# Designing a minibinder against an HTH cro/C1-type domain

One lysine stands out on this target, a bacterial HTH cro/C1-type domain-containing protein. In the starting complex with a 92-residue minibinder, it lies against a binder tryptophan and forms salt bridges with two of the binder's acidic side chains.

Target sequence: MAVTYKKLFHLMIDKDVSNAELMEQAGFSANIITRLKRDSYLSLDTIEKICNTLNCGVDDILEFTKEPPEGRND

Starting binder sequence: PSAEERIEEAFKELKKRGKKDSKYALIDVIYLMWNLADDGKTKELIELIKKTAKFFGDTKILKKILRQSEKSKAADEKIIAKLLKEFLKANQ

The predicted pose of the binder on its target:
Amino acid sequence: MAVTYKKLFHLMIDKDVSNAELMEQAGFSANIITRLKRDSYLSLDTIEKICNTLNCGVDDILEFTKEPPEGRND
Amino acid sequence: PSAEERIEEAFKELKKRGKKDSKYALIDVIYLMWNLADDGKTKELIELIKKTAKFFGDTKILKKILRQSEKSKAADEKIIAKLLKEFLKANQ
């Protein structure tokens, strides 16, 4: 089981929000940005701060990854 | 999987989606750059930069990544910015 924050980074591009702006507006450290880039688990409190900052839901910033089904068609 | 295999898989996926999806391609490439830099895979990061330029046929996406990376104080982004500056200077 794993997580990805690619949806978050796509959303940030759409909203013109940089990593530095997210840190400042959400009030968390650069270590949190590093963990996002590494697809590391974060506390729910940190996830809440991101969602409040971007005015979105959890489903807009992360998804749990499973191995995508490999197409067995040749 | 090795870093080389991760790079190859990333470009396979970009091919499937079509490179015209440039903002998504940006995130896929930069995501891999962050991970390679953090893992100390400098040679592989240089290879990724070269492959990115070749895949898109220009350096526009690399210049966008450089501008973003220069604004950051994070160690991984400093490494990326340094290597991109060197690549872009060498390939003028």

That lysine is K37. The binder's helix 2 runs past it, reaching from target H10 and I13, across F9, to R38. Every structure and binding outcome described here is computed, not measured. Each step makes one replacement in the baseline, the best binder so far, which changes only when a replacement improves on it.

## Around target K37 and F9

The first replacement, E77K in helix 5, is predicted to impair binding. The original glutamate forms a salt bridge with target K37, and with lysine there the binder has no reliable placement. Turning an attraction into a repulsion is the likely cause.

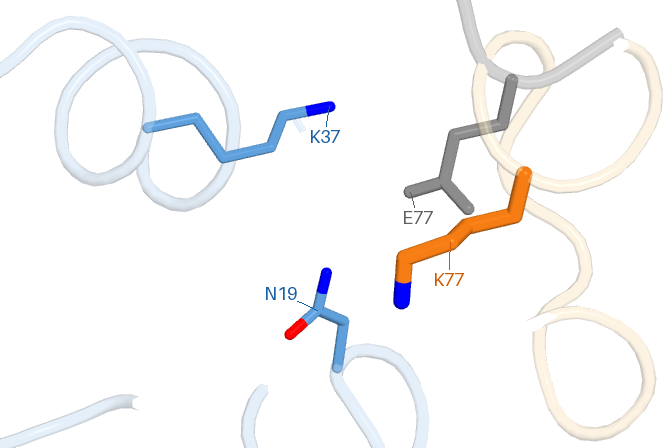
E77K near target N19 and K37, with the old side chain gray, the new one orange and target residues blue. The close-ups each come from a single predicted structure, whose polar contacts are dashed; the text counts only contacts that most of the models share.

Y31W, in helix 2, is expected to hurt. The tyrosine rests against target K6, F9 and D39 and hydrogen bonds to that aspartate. Tryptophan yields no dependable model of the complex, perhaps because its larger ring system does not fit this space.

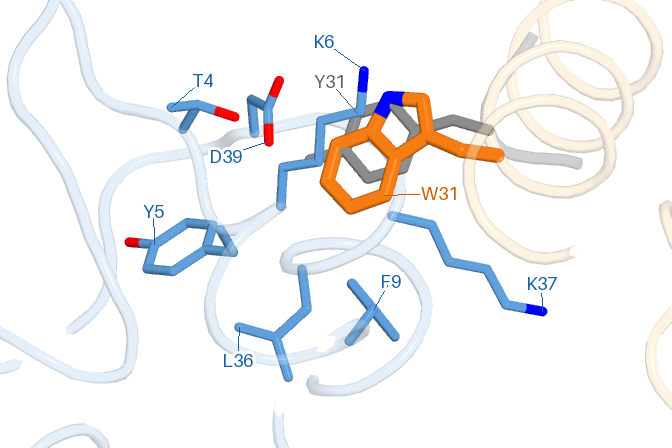
Y31W among target residues including K6, F9 and D39.

In helix 4, Q68A is predicted to be tolerated. Neither side chain keeps a contact with the target. Elsewhere, binder D39 loses its salt bridge to target R38, with no evident net cost.

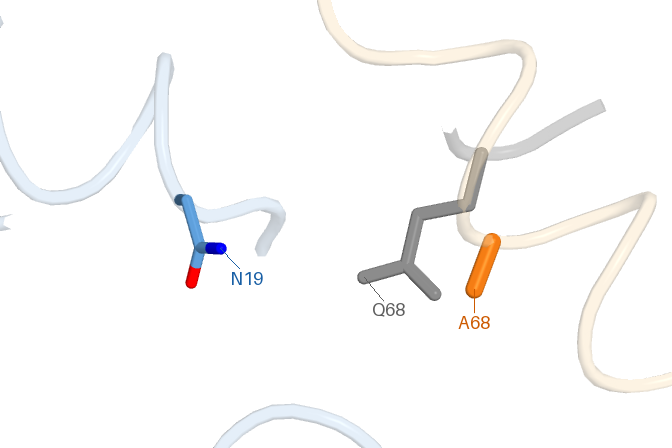
Q68A shown with target N19.

W34E, in helix 2, is expected to reduce affinity sharply. The tryptophan lies against target F9 and K37, and the glutamate variant cannot be positioned with confidence. A small charged group is probably a poor substitute for a broad ring that covers both a phenyl group and a lysine's carbon chain.

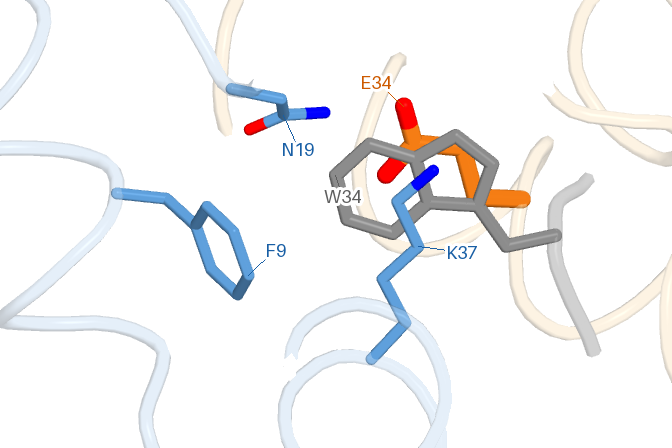
W34E beside target F9, N19 and K37.

I30L leaves predicted binding about the same. Although this position belongs to helix 2, neither isomer steadily touches the target, so reshaping the hydrophobic side chain seems to matter little.

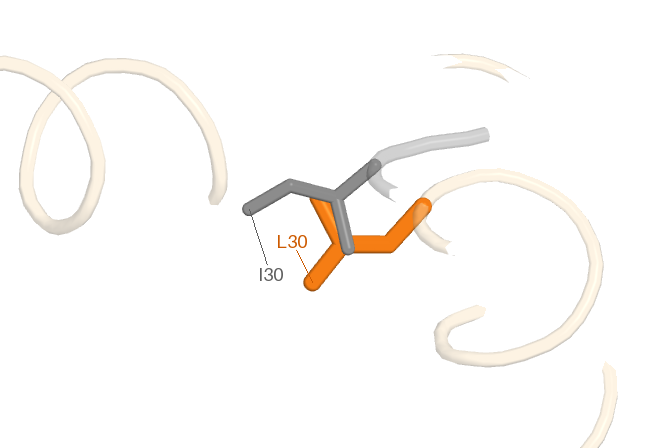
I30L, with no target residue near enough to draw.

## Helix 2, from target R38 to K6

D38L is predicted to improve binding greatly. The aspartate contacts only target R38, through packing and a salt bridge, whereas leucine nestles against target T34, K37 and R38. Lysine and arginine carry their charges on hydrocarbon stems, and covering such surfaces appears to be worth more here than the ion pair. D38L enters the baseline.

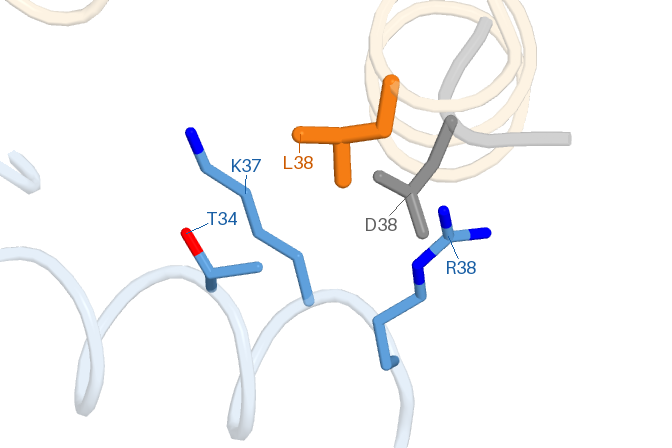
D38L with target T34, K37 and R38.

W34Q is predicted to be very damaging. In this baseline the tryptophan touches target N19 as well as F9 and K37, while glutamine gives no trustworthy bound arrangement. Because glutamine is neutral, the missing ring explains both replacements at this position better than charge does.

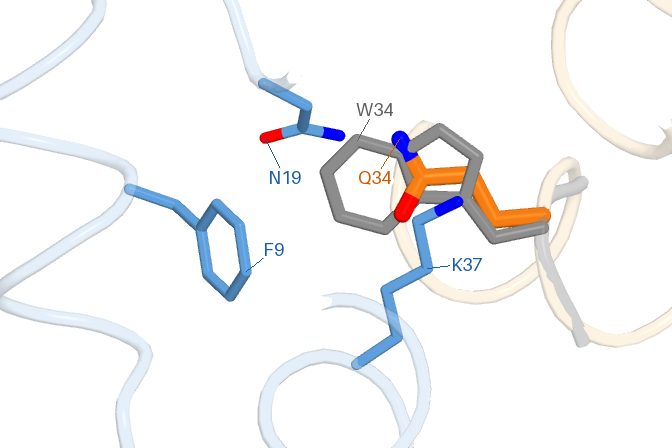
W34Q beside target F9, N19 and K37.

Little change in affinity is expected from D28N. The aspartate's salt bridge with target K6 gives way to a glancing contact from the similarly sized asparagine, which suggests that this ion pair contributes little.

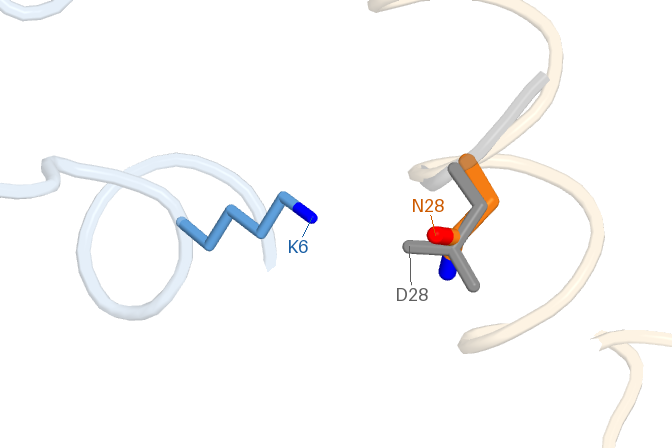
D28N next to target K6.

The binder replacement D39E is expected to hurt badly. Aspartate forms a salt bridge with target R38, but glutamate finds no lasting partner. Binder N35 also loses its hydrogen bond to target R38, and binder L38 its packing against target K37. The charge is unchanged, so one extra methylene apparently upsets the local geometry.

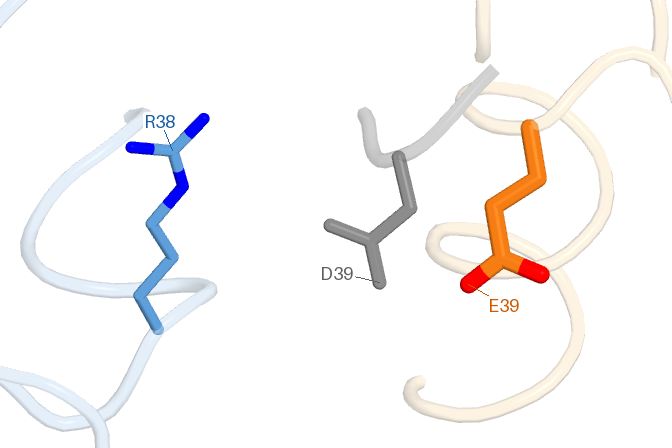
Binder D39E next to target R38.

N35D is predicted to impair binding. The asparagine hydrogen bonds to the backbone of target K37 and to target R38. Aspartate exchanges these bonds for a salt bridge with R38, and binder K71 loses contact with target S18. An amide can donate hydrogen bonds and a carboxylate cannot, which may explain the poor trade.

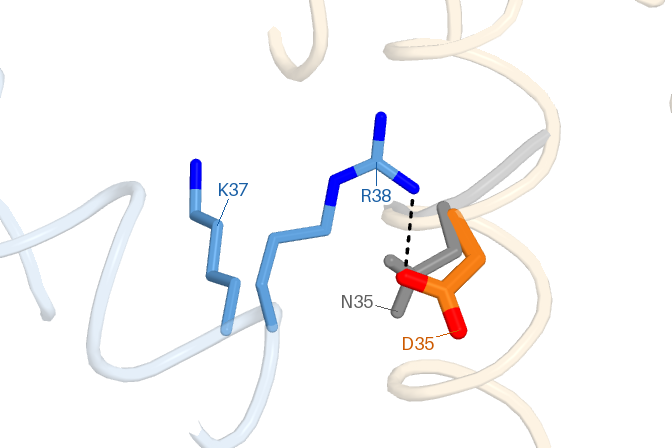
N35D with target K37 and R38.

Y31N is predicted to be tolerated. The tyrosine's packing on target K6, F9 and D39 disappears along with its hydrogen bond, and asparagine only grazes target K37. The contacts do not explain why this costs so little. Taken with Y31W, the step suggests that this position accepts a smaller residue more readily than a larger one.

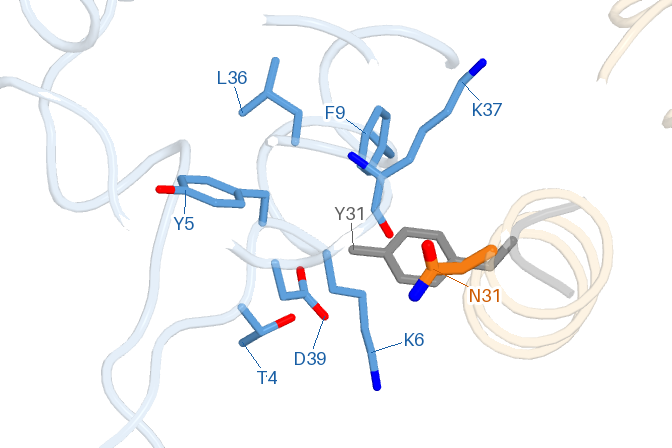
Y31N among target residues including K6, F9, K37 and D39.

With L38S, a large reduction in affinity is expected. Leucine spans target T34, K37 and R38, while serine touches and hydrogen bonds to R38 alone. Binder N35 and D39 lose their polar links to that arginine, and at target I13 binder K23 takes over from L26. The leucine's bulk may therefore help seat the whole helix.

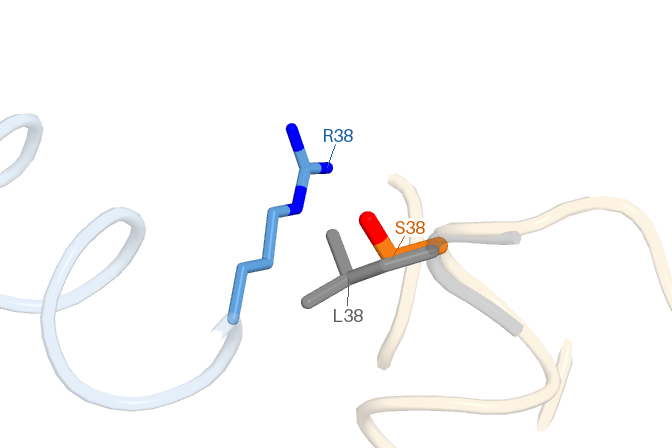
L38S near target R38, with the old binder superimposed on the new pose.

## Helix 2 and the binder's N-terminus

I30R is predicted to be advantageous. Neither residue holds a contact with the target, so the effect is presumably indirect. Binder P1 gains a backbone-to-backbone hydrogen bond with target E70, binder R6 settles against target P69, and binder Y24 against target I13. Meanwhile binder L26 leaves target I13, and binder I27 leaves target K6 and H10. How arginine brings this about is unclear. The baseline now carries D38L and I30R.

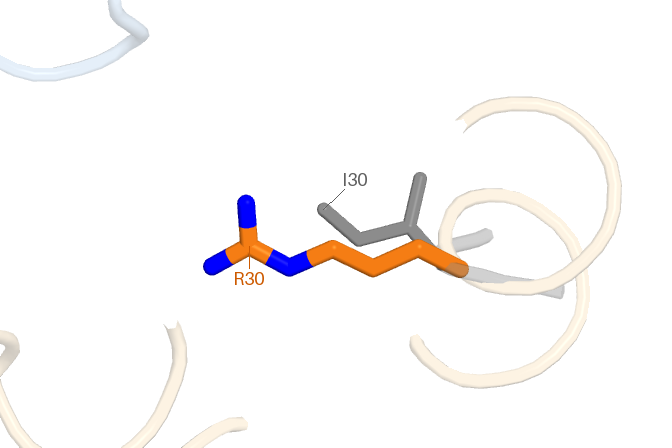
I30R, with no target residue within drawing range.

D28Y is predicted to impair binding severely. In this baseline the aspartate hydrogen bonds to target H10, whereas tyrosine merely brushes target K6. Binder I27 regains H10, but binder Y24 loses its packing on target I13 and D14 and its hydrogen bond to D14. Since asparagine is tolerated in the earlier step, bulk is a likelier culprit than lost charge.

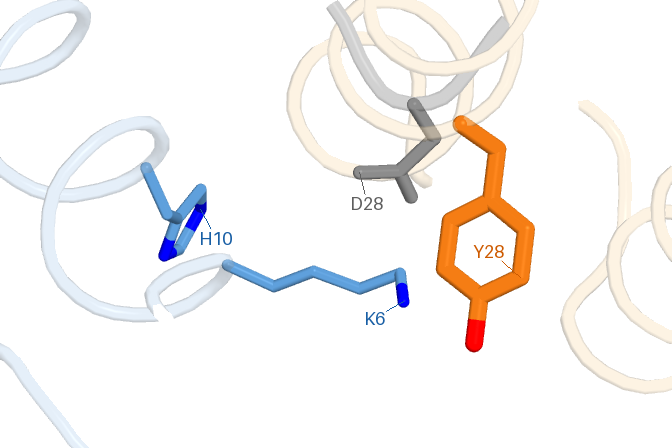
D28Y with target K6 and H10.

Applied to this baseline, W34E is again expected to hurt greatly. The glutamate does reach target K37, packing against it and forming a salt bridge, and binder E13 gains a bridge to target K6. These ion pairs apparently cannot make up for the tryptophan's contacts with target F9 and N19.

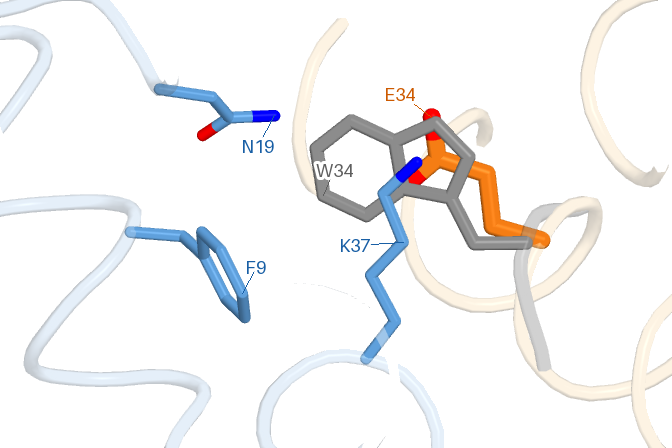
W34E with target F9, N19 and K37.

N35Q is expected to enhance affinity. Here the asparagine hydrogen bonds only to the backbone of target K37. Glutamine keeps that bond and adds one to target D39, plausibly because it offers the same amide with a longer reach. N35Q joins D38L and I30R in the baseline.

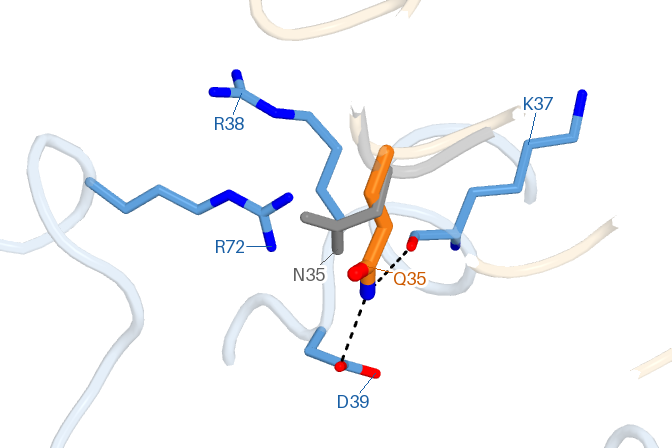
N35Q among target K37, R38, D39 and R72.

In the N-terminal loop, S2E is predicted to be damaging. Serine lightly touches target E70, and glutamate makes no steady contact. Binder P1 loses its hydrogen bond to E70, binder E5 no longer sits near that residue, and binder R6 leaves target P69, although binder L38 gains a backbone hydrogen bond to target R38. The added negative charge may push the terminus away from E70.

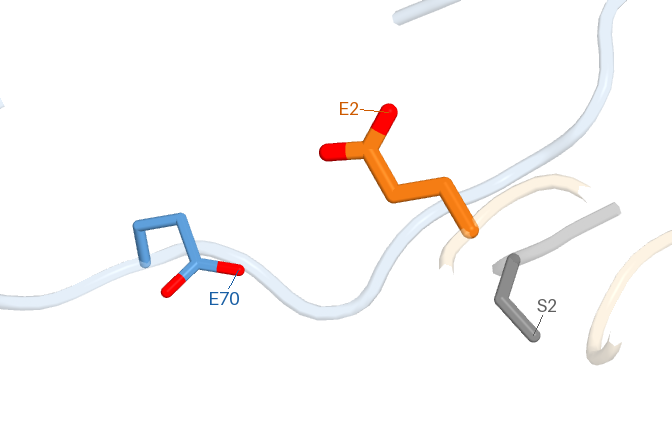
S2E next to target E70.

## The surface from target F9 to R38

Repeating W34Q on the current baseline is expected to reduce affinity steeply. Of the tryptophan's target partners, F9, N19 and K37, glutamine retains only K37. Binder Y24 also loses target I13, while a like-charge approach between binder R17 and target K6 disappears. Again, the ring's broad coverage seems to be what counts.

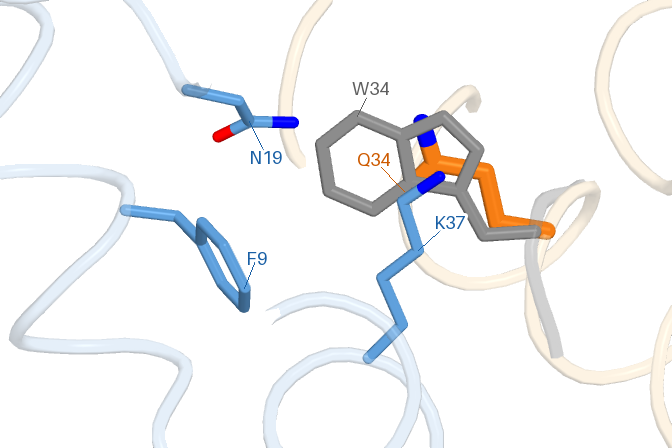
W34Q with target F9, N19 and K37.

L38D, which restores the starting residue, is predicted to impair binding. Aspartate recovers its salt bridge with target R38 but gives up the leucine's packing on target T34 and K37. Binder W34 loses target N19, and binder D39 loses its bridge to R38 while coming to rest on target R72. This supports the inference that nonpolar coverage suits position 38 better than charge pairing.

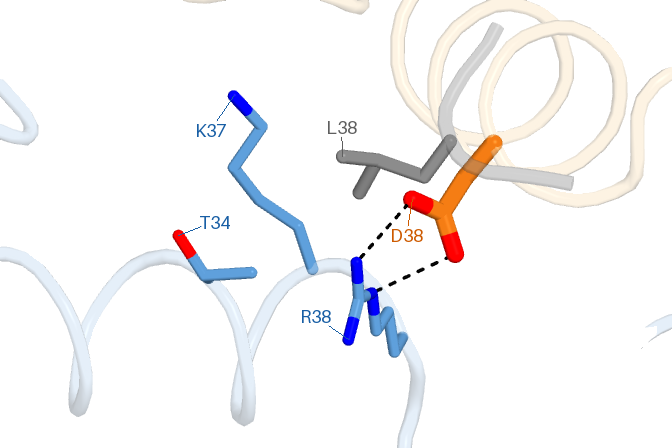
L38D with target T34, K37 and R38.

## The interface as a whole

The best design combines I30R, N35Q and D38L. It is predicted to bind far better than the starting binder, and its interface is modelled with confidence.

Final binder sequence: PSAEERIEEAFKELKKRGKKDSKYALIDVRYLMWQLALDGKTKELIELIKKTAKFFGDTKILKKILRQSEKSKAADEKIIAKLLKEFLKANQ

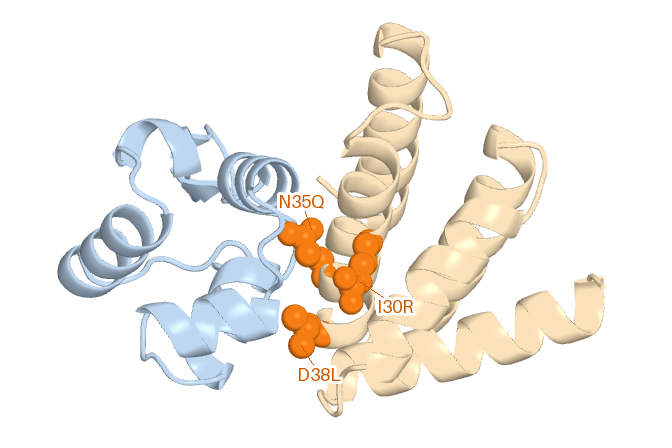
The final complex, with the target pale blue, the binder pale orange and the side chains changed by I30R, N35Q and D38L as orange spheres.

The predictions favor a helix that covers the target around K37 with nonpolar side chains and adds polar groups of suitable length. On the binder, this means tryptophan at 34 against target F9, N19 and K37, and leucine at 38 against target T34, K37 and R38. Glutamine at 35 links the target's K37 backbone and D39, while a short aspartate at 39 pairs with target R38 and R72.

Around this core, the predictions favor glutamate at binder position 77, facing target K37, and arginine at 30, which seems to act indirectly. Binder Y24 against target I13 and D14, and the N-terminus against target P69 and E70, accompany the better designs, although no step isolates their contributions.

They disfavor smaller polar or acidic residues at binder positions 34 and 38, even when a salt bridge results, and added bulk at 28 or 31, where asparagine is tolerated. Aspartate at 35, glutamate at 2 or 39, and lysine at 77 are also expected to hurt. On this positively charged patch, predicted binding appears to depend on the shape and reach of a side chain as well as on its charge.